# Editing a minibinder against a TNT domain-containing protein

The target was a TNT domain-containing protein from Actinomycetes, or possibly one domain of it.

Target sequence: MSDRRRLLAALSGTALAGTLLAGPAYAAPQAQGDDRERIPAAAPQTAGATKAADLRAKLCTGSLDPKNPQLGPAANTLPGPAQKPVGPLLSGYDRTGGLKPDKFLSKYWTGKPNWNYPPNDGFATRGGKLDKNKTTLKAGQKLDRFGHEGGSFLAPAGARYSQRALPPDSLQTIDDKYPCNYHVYTVAKPFTVWQGGIAAWFEQPGGGQQILLDPALVPDAPKPKLSVGWLVDKGYLKRADTLAK

Starting minibinder, 71 residues: MTVEDYKKLLDELKPAPDGQRAFKLFAKALAKLSDEEAKEKFKKFKESGDLEEAAYELVKEIQIELAWKKQ

Folding the sequences together gives this model.
């Protein structure tokens, strides 16, 4: 699940998503009339590590719809099925789940300034009971995340994007070191989290597993929020290099 | 202002190690804006309740706005 619910609570009345909507709207869709942003004949096939890193840095950029940047990056910047690590994870992903964009936004975008996030932090229910359990992660476990390191959600590495029930803007590249905002971590020393199944939301099926960080479960964790970045800084997580070479 | 000027301002606000990556990205993003635009973004940052998260979200906001200016 996206960390935007915690951002909303932490930023009281300063909704970054809403600001983004206001800003891009004045930039007008007419800026997207440049046909050169259409499907290129083929991505350059280069042997050099520098060119491969440059191509990955351009992944998941721009806007699908400049008036509505929350719909995520331009379609022609999404990695194809063979472009690891992210491309295979986008298998079966339709960012609006078949809804027209305006209907998708009407259902899931508050317009003020955030997504309409699912109840229960996105944890599924099974037989009327919340599928959310304390779990101690072991050294060597691989985790991943579509989102910046200020957030508090992770997953066991490798789930498809649609199984995470994330909004489309979680794919947006904000740091060129992490194309598609995709991060991989290895657990370096054990710590306790909440883990459970992901409910369907954002027109996505869910069904994967999510991990939610809780400062009450980790010694000396900052309150009220425990971020992935803090766990890296304190040696609980090690970053895996998601850029080849 | 330069990237280094903004790094100094951010270090003064949050000297702890938390959020250093976010603040480095934010400083780079702020340096690409006019001083007037950067002042508005910095105000939003300072008024947030979560400086690390705000820095990351503002970097995204700035990148989108700059891409719009380039058409």
């Amino acid at each position: 699940m996206s960390d935007r619910r915690r951002l909303l609570a932490a930023l009281s009345g300063t909704a970054l998503a809403g600001t983004l909507l206001a800003g891009p709207a004045y930039a007008a869709p007419q800026a997207q009339g440049d046909d050169r942003e259409r499907i290129p004949a083929a991505a350059p096939q280069t042997a050099g590590a520098t060119k491969a890193a440059d191509l990955r840095a351009k992944l998941c950029t721009g806007s699908l719809d400049p008036k509505n940047p929350q719909l995520g990056p331009a379609a022609n910047t999404l990695p194809g099925p063979a472009q690891k690590p992210v491309g295979p994870l986008l298998s079966g992903y339709d960012r609006t789940g078949g809804l027209k964009p305006d209907k998708f936004l009407s259902k899931y975008w508050t317009g003020k300034p955030n997504w309409n996030y699912p109840p229960n932090d996105g944890f599924a229910t099974r037989g009327g009971k919340l599928d959310k359990n304390k779990t101690t992660l072991k050294a060597g476990q691989k985790l991943d995340r579509f989102g910046h390191e200020g957030g508090s959600f992770l997953a066991p590495a490798g789930a498809r994007y649609s199984q995470r029930a994330l909004p489309p803007d979680s794919l947006q590249t904000i740091d060129d070191k992490y194309p598609c905002n995709y991060h991989v971590y290895t657990v370096a020393k054990p710590f306790t989290v909440w883990q459970g199944g992901i409910a369907a939301w954002f027109e996505q099926p869910g069904g994967g597993q999510q991990i939610l960080l809780d400062p009450a479960l980790v010694p000396d964790a900052p309150k009220p929020k425990l971020s992935v970045g803090w766990l890296v800084d304190k040696g609980y997580l090690k970053r895996a290099d998601t850029l080849a070479k | 202002m330069t990237v280094e000027d903004y790094k100094k301002l951010l270090d003064e606000l949050k000297p702890a190690p938390d959020g250093q990556r976010a603040f480095k990205l934010f400083a780079k993003a702020l340096a690409k804006l006019s001083d007037e635009e950067a002042k508005e973004k910095f105000k939003k940052f300072k008024e947030s309740g979560d400086l690390e998260e705000a820095a990351y979200e503002l970097v995204k906001e700035i990148q989108i706005e700059l891409a719009w200016k380039k058409q």

The site lay mostly on target loops, around Pro66 and Pro69, His148 to Gly150, Asp169 to Asp175, and Lys225 to Asp233. The binder met it mainly with helix 4, helped by helix 2 and by its loop residues Asp18 and Asp50. All structures and binding verdicts were computed, and none was checked by experiment.

1. Entry for the Gln71Tyr mutant. Predicted verdict: a roughly equivalent binder. Neither glutamine nor tyrosine at the binder's C-terminus held a lasting contact, so the ring apparently had nothing to rest on. The pose shifted and binder Asp18 settled against target Asp233, but the starting design remained the current lead.

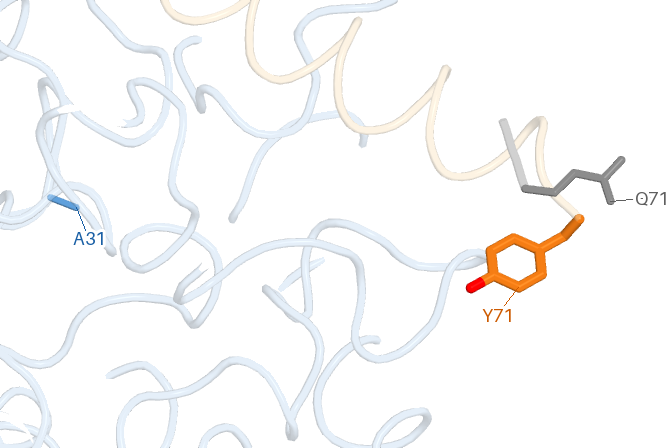
Gln71Tyr near target Ala31, with the old side chain gray, the new one orange and target residues blue. In every panel, a dashed line is a polar contact in that particular model; some don't hold up in repeat predictions, and the text doesn't count them.

2. Result for Leu25Ser with Gln71Arg. Predicted outcome: a large loss of affinity. Leu25 in binder helix 2 had leaned on target Asp175. The smaller, polar serine lost that contact, while Arg71 only grazed target Ser63 and Ala74. Binder Arg21 gained a salt bridge to target Glu149 but also approached the like-charged target Arg239. Lost packing and repulsion may both have mattered.

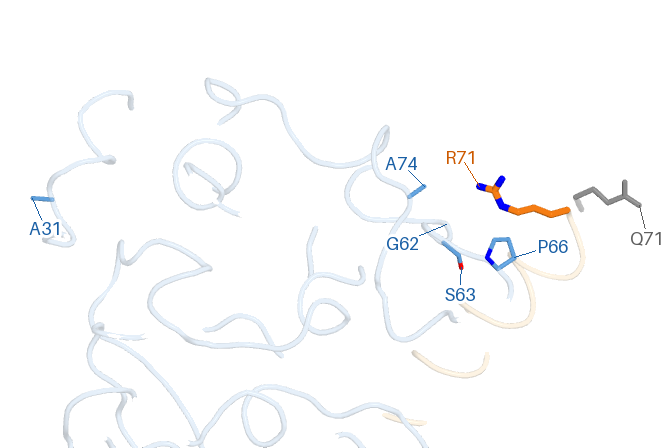
Gln71Arg with target Ser63, Pro66 and Ala74.

3. The Gly49Glu mutant was predicted to bind about as well as the current lead. This binder loop position went from no lasting contact to brushing target Asp3, and binder Lys60 slipped off target Gln172. The edit was not kept.

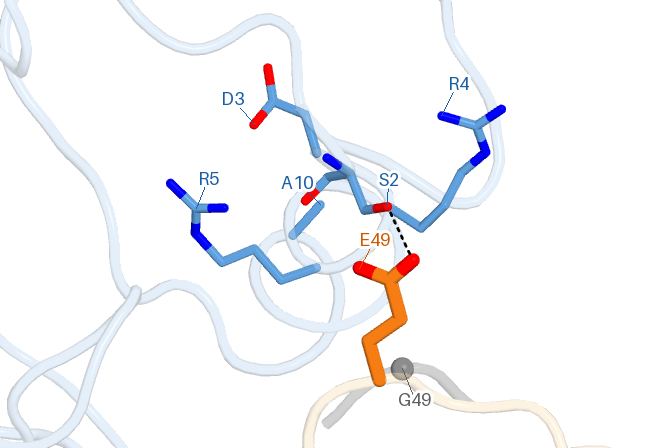
Gly49Glu with target Asp3, Arg4 and Arg5.

4. The Trp68Arg mutant gained predicted affinity and became the current lead. The tryptophan, late in binder helix 4, had rested on target Pro66, whereas arginine only skimmed target Pro66 and Pro69 in a shifted pose. A flexible, charged side chain may suit this edge better than a bulky ring, though the contacts did not explain the gain.

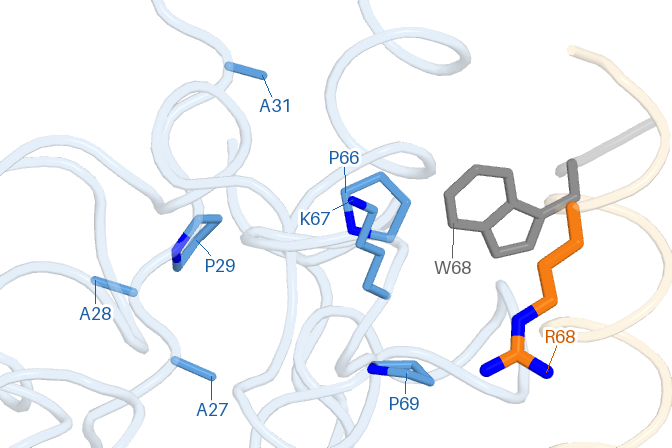
Trp68Arg with target Pro66, Lys67 and Pro69.

5. Glu53Gly and Ala54Tyr were evaluated together, and the mutant was modelled as a looser binder than the current lead. Binder Glu53 had formed a salt bridge with target Lys225, while glycine merely brushed target His148 and Gly150. Tyr54 reached target Leu11, where alanine had made no contact. That packing perhaps could not repay the lost charge pair and the cost of a flexible glycine in helix 4.

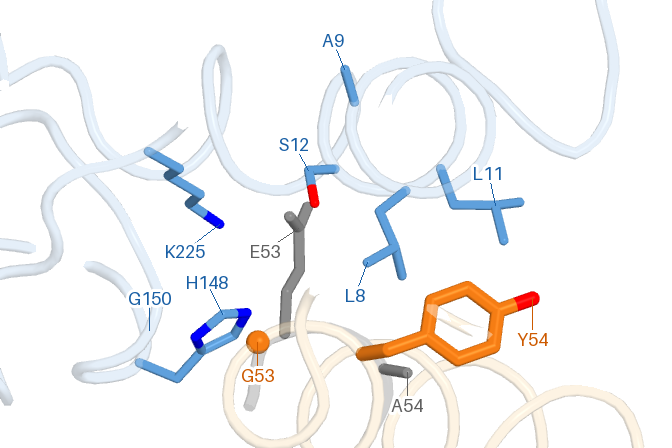
Glu53Gly and Ala54Tyr with target Leu11, His148, Gly150 and Lys225.

6. With Arg21Lys and Tyr56Arg, affinity was expected to fall sharply. Binder Arg21 had paired with target Asp175, and Tyr56 in helix 4 had lain across target His148, Gly150 and Ile174. The mutant could not be placed reliably. Lysine preserves the positive charge, so losing the flat aromatic ring seemed the likelier cause, but the edits were not separated.

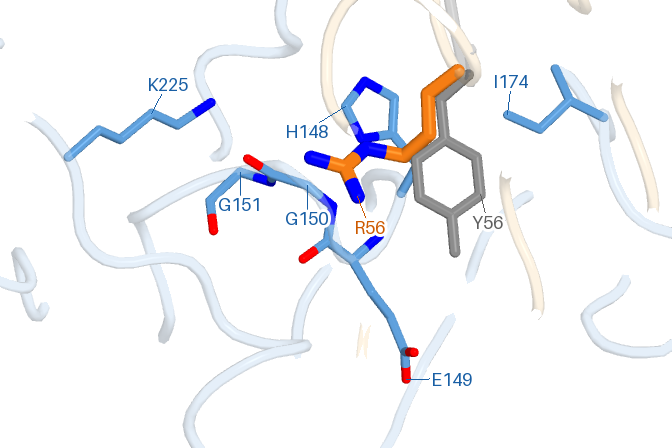
Tyr56Arg, laid onto the earlier design's pose, with target His148, Gly150 and Ile174.

7. Entry for the Asp50Ala mutant. Predicted verdict: a severely impaired binder. Asp50, in the loop before binder helix 4, had made a salt bridge with target Lys225, and alanine held no contact. As the pose moved, binder Gln63 also lost its hydrogen bond to the backbone of target Ile174. This lone edit suggested that the carboxylate helped anchor the whole helix.

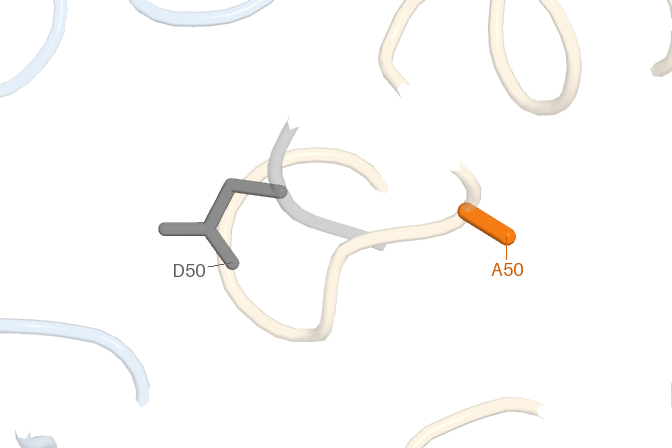
Asp50Ala, with the old binder laid onto the new pose and no target residue close enough to draw.

8. Result for Asp18Tyr with Arg21Pro. Predicted outcome: a gain of affinity. Binder Asp18 had touched target Trp230 and made a backbone hydrogen bond with target Asp233. Tyrosine spread over both, plus target Pro222 and Gly229. Pro21 gave up arginine's salt bridge to target Asp175 and only grazed target Arg239. Broader packing and one less acid beside target Asp233 plausibly helped, although neither edit was tested alone. Both entered the current lead.

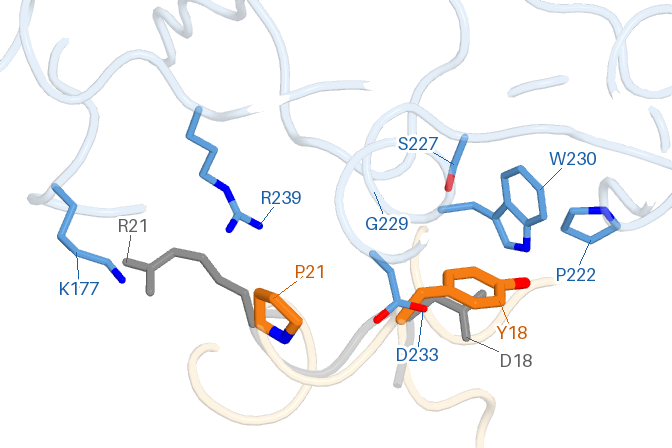
Asp18Tyr and Arg21Pro with target Pro222, Gly229, Trp230, Asp233 and Arg239.

9. The Leu51Lys mutant was predicted to bind better and became the current lead. Neither side chain, early in binder helix 4, held the target. In the shifted pose binder Glu57 gained packing against target Leu11, while binder Tyr18, Tyr56 and Lys60 lost contacts with target Gly229, Ile174 and Asp169, respectively. The benefit appeared indirect, and these exchanges did not clearly account for it.

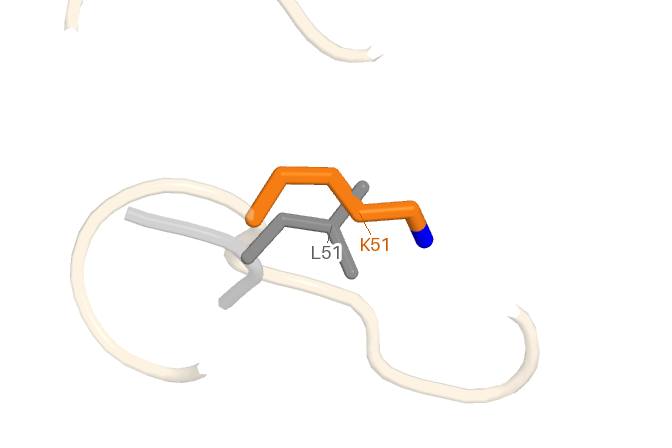
Leu51Lys, with no target residue near enough to draw.

10. The mutant carrying Tyr56Arg and Gln71Val lost much of its predicted affinity. Binder Tyr56 had covered target His148, Glu149 and Gly150, and binder Gln71 had by now come to rest on target Pro66. No dependable pose emerged. Both mutants containing Tyr56Arg had ended this way, which pointed to the ring without isolating it.

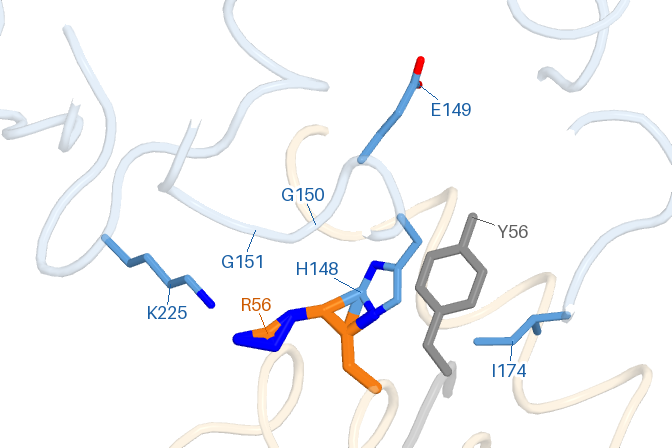
Tyr56Arg with target His148, Glu149 and Gly150.

11. Asp50Thr and Gln63Ile were evaluated together, giving a far looser modelled binder than the current lead. Its placement was too uncertain to read new contacts. Threonine lacks the charge that binder Asp50 offered target Lys225, and the isoleucine side chain cannot donate the hydrogen bond that binder Gln63 gave the backbone of target Ile174. Either loss could have been responsible.

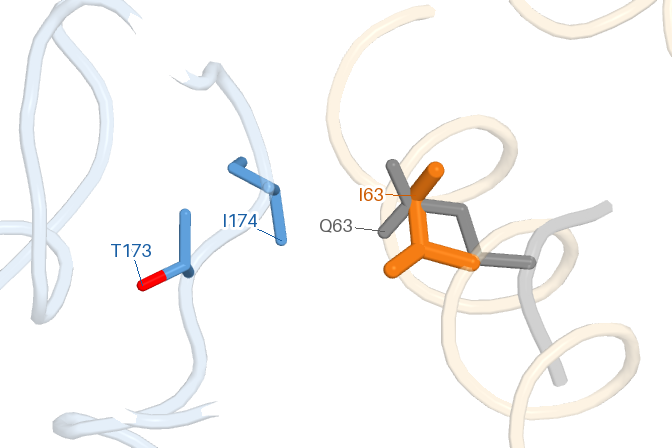
Gln63Ile with target Thr173 and Ile174.

12. With Glu52Asp, affinity was expected to drop steeply. Glu52 in binder helix 4 had lain against target Gly150 and hydrogen-bonded to target Ser227. Aspartate, equally charged but one methylene shorter, did neither, so reach seemed essential. Binder Tyr18 also left target Pro222, and gains elsewhere, including a restored salt bridge from binder Lys60 to target Asp169, did not compensate.

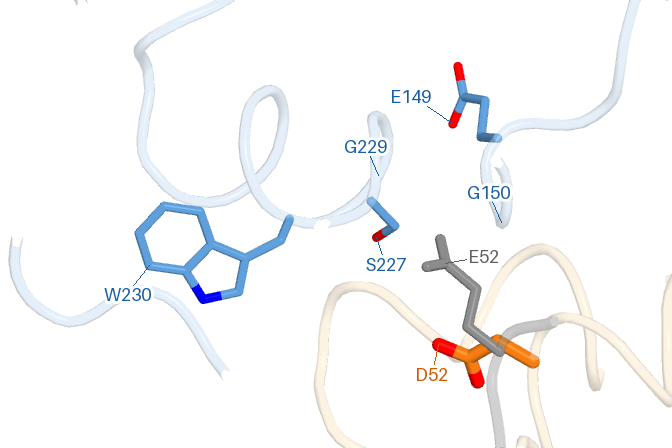
Glu52Asp with target Gly150, Ser227 and Trp230.

13. Entry for the Glu57Met mutant. Predicted verdict: an impaired binder. Glu57 in binder helix 4 had pressed against target Leu11 and hydrogen-bonded to target His148. Methionine kept neither contact despite being hydrophobic, suggesting that the polar bond had held the side chain in place.

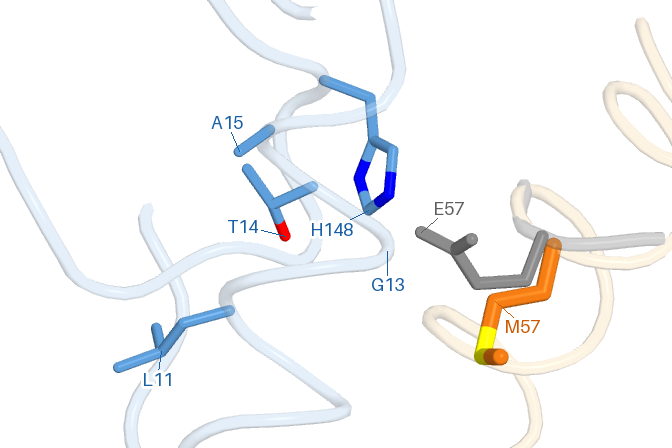
Glu57Met with target Leu11 and His148.

14. Result for Leu25Tyr with Glu53Asp. Predicted outcome: a large loss of affinity. Binder Leu25 had sat on target Ile174 and Asp175, while binder Glu53 touched target Leu11 and paired with target Lys225. The mutant gave no trustworthy pose, so crowding by tyrosine and the shorter reach of aspartate both remained conjecture.

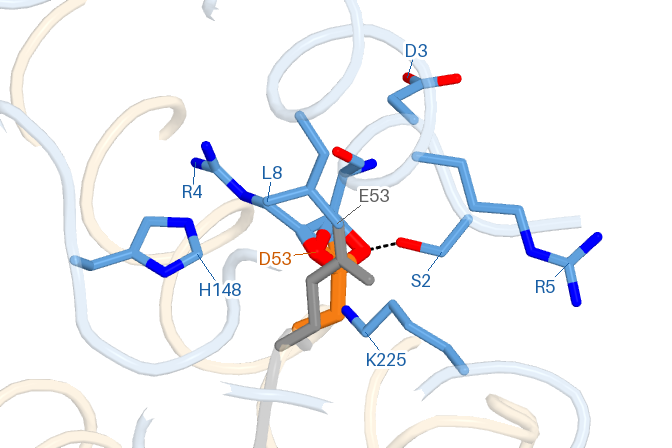
Glu53Asp with target Leu8, His148 and Lys225.

15. The mutant with Glu52Asp and Glu57Gln was predicted to bind far worse. Binder position 52 again let go of target Gly150 and Ser227, and position 57 released target Leu11 and His148. Binder Glu53 picked up the bond to that histidine, but binder Tyr56 slid off target Glu149 and Gly150. Since Glu52Asp alone had been very costly, the glutamine's share was unclear.

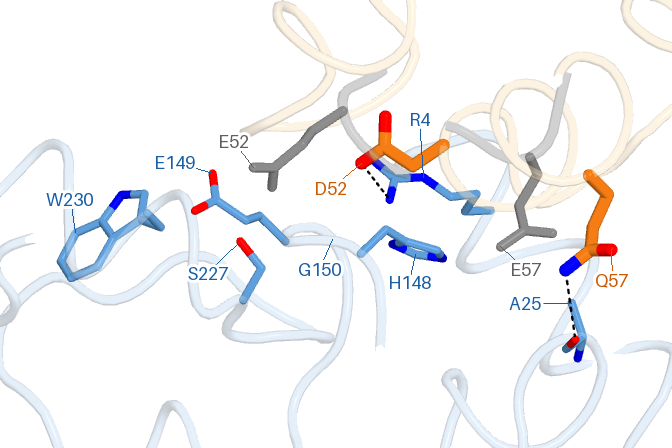
Glu52Asp and Glu57Gln with target His148, Glu149, Gly150 and Ser227.

16. The Val59Phe mutant lost a great deal of predicted affinity. Valine in binder helix 4 had only skimmed target Ile174. Phenylalanine found no stable contact, and the binder adopted a different pose, perhaps because the ring did not fit the original arrangement.

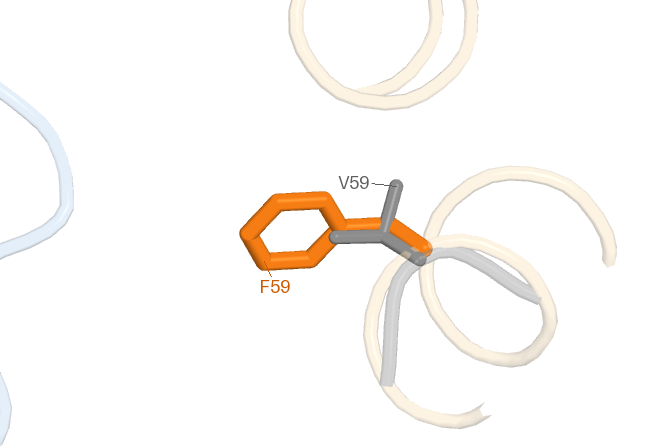
Val59Phe, with the old binder laid onto the new pose and no target residue within drawing range.

17. Tyr18Met was evaluated, and the mutant was modelled as a looser binder than the current lead. Methionine in this binder loop still met target Trp230 and Asp233 but exchanged target Pro222 for Gly229. Aromatic rings often stack well against proline, which may explain the preference for tyrosine.

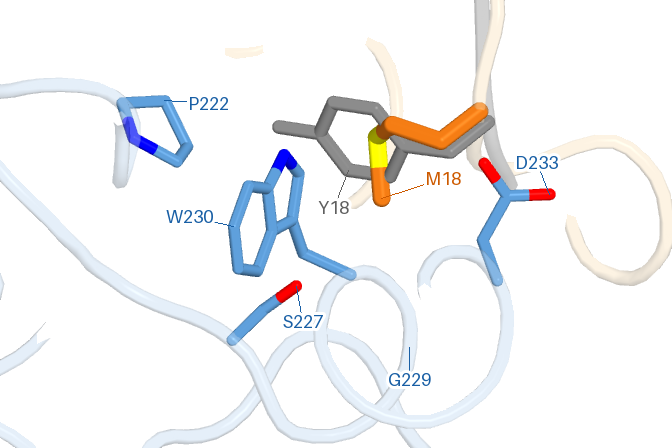
Tyr18Met with target Pro222, Gly229, Trp230 and Asp233.

The best design was mutant 9, carrying Asp18Tyr, Arg21Pro, Leu51Lys and Trp68Arg. It was predicted to bind far better than the start, with a confidently modelled interface.

Final sequence: MTVEDYKKLLDELKPAPYGQPAFKLFAKALAKLSDEEAKEKFKKFKESGDKEEAAYELVKEIQIELARKKQ

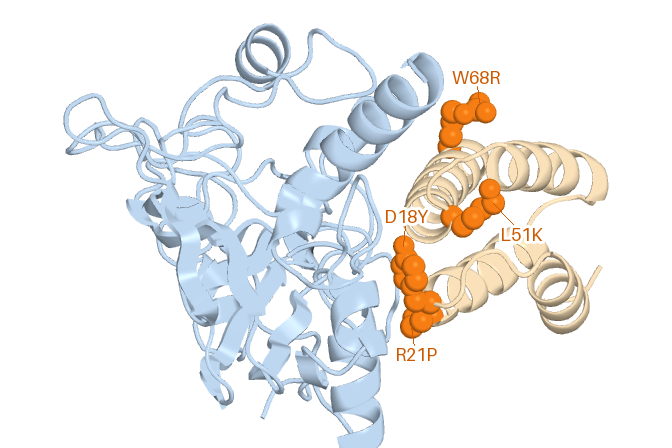
The final complex, with the target pale blue, the binder pale orange and side chains that differ from the start as orange spheres.

For this target, the predictions favored an acidic patch at the start of binder helix 4: Asp50 and Glu53 for target Lys225, a full-length Glu52 for target Ser227, and Glu57 for target His148. They also favored aromatic rings at binder position 18, over target Pro222 and Trp230, and probably at 56, over target His148 to Gly150. Binder Leu25, Lys60 and Gln63 surrounded target Ile174, the glutamine bonding to its backbone, though none was edited alone. Lysine at binder position 51 and arginine at 68 were preferred to the original hydrophobic residues despite little direct contact. The changes to avoid were shortening or neutralizing the interface acids, placing a bulky ring at binder position 59 and, on the evidence of paired edits, replacing binder Tyr56 with arginine.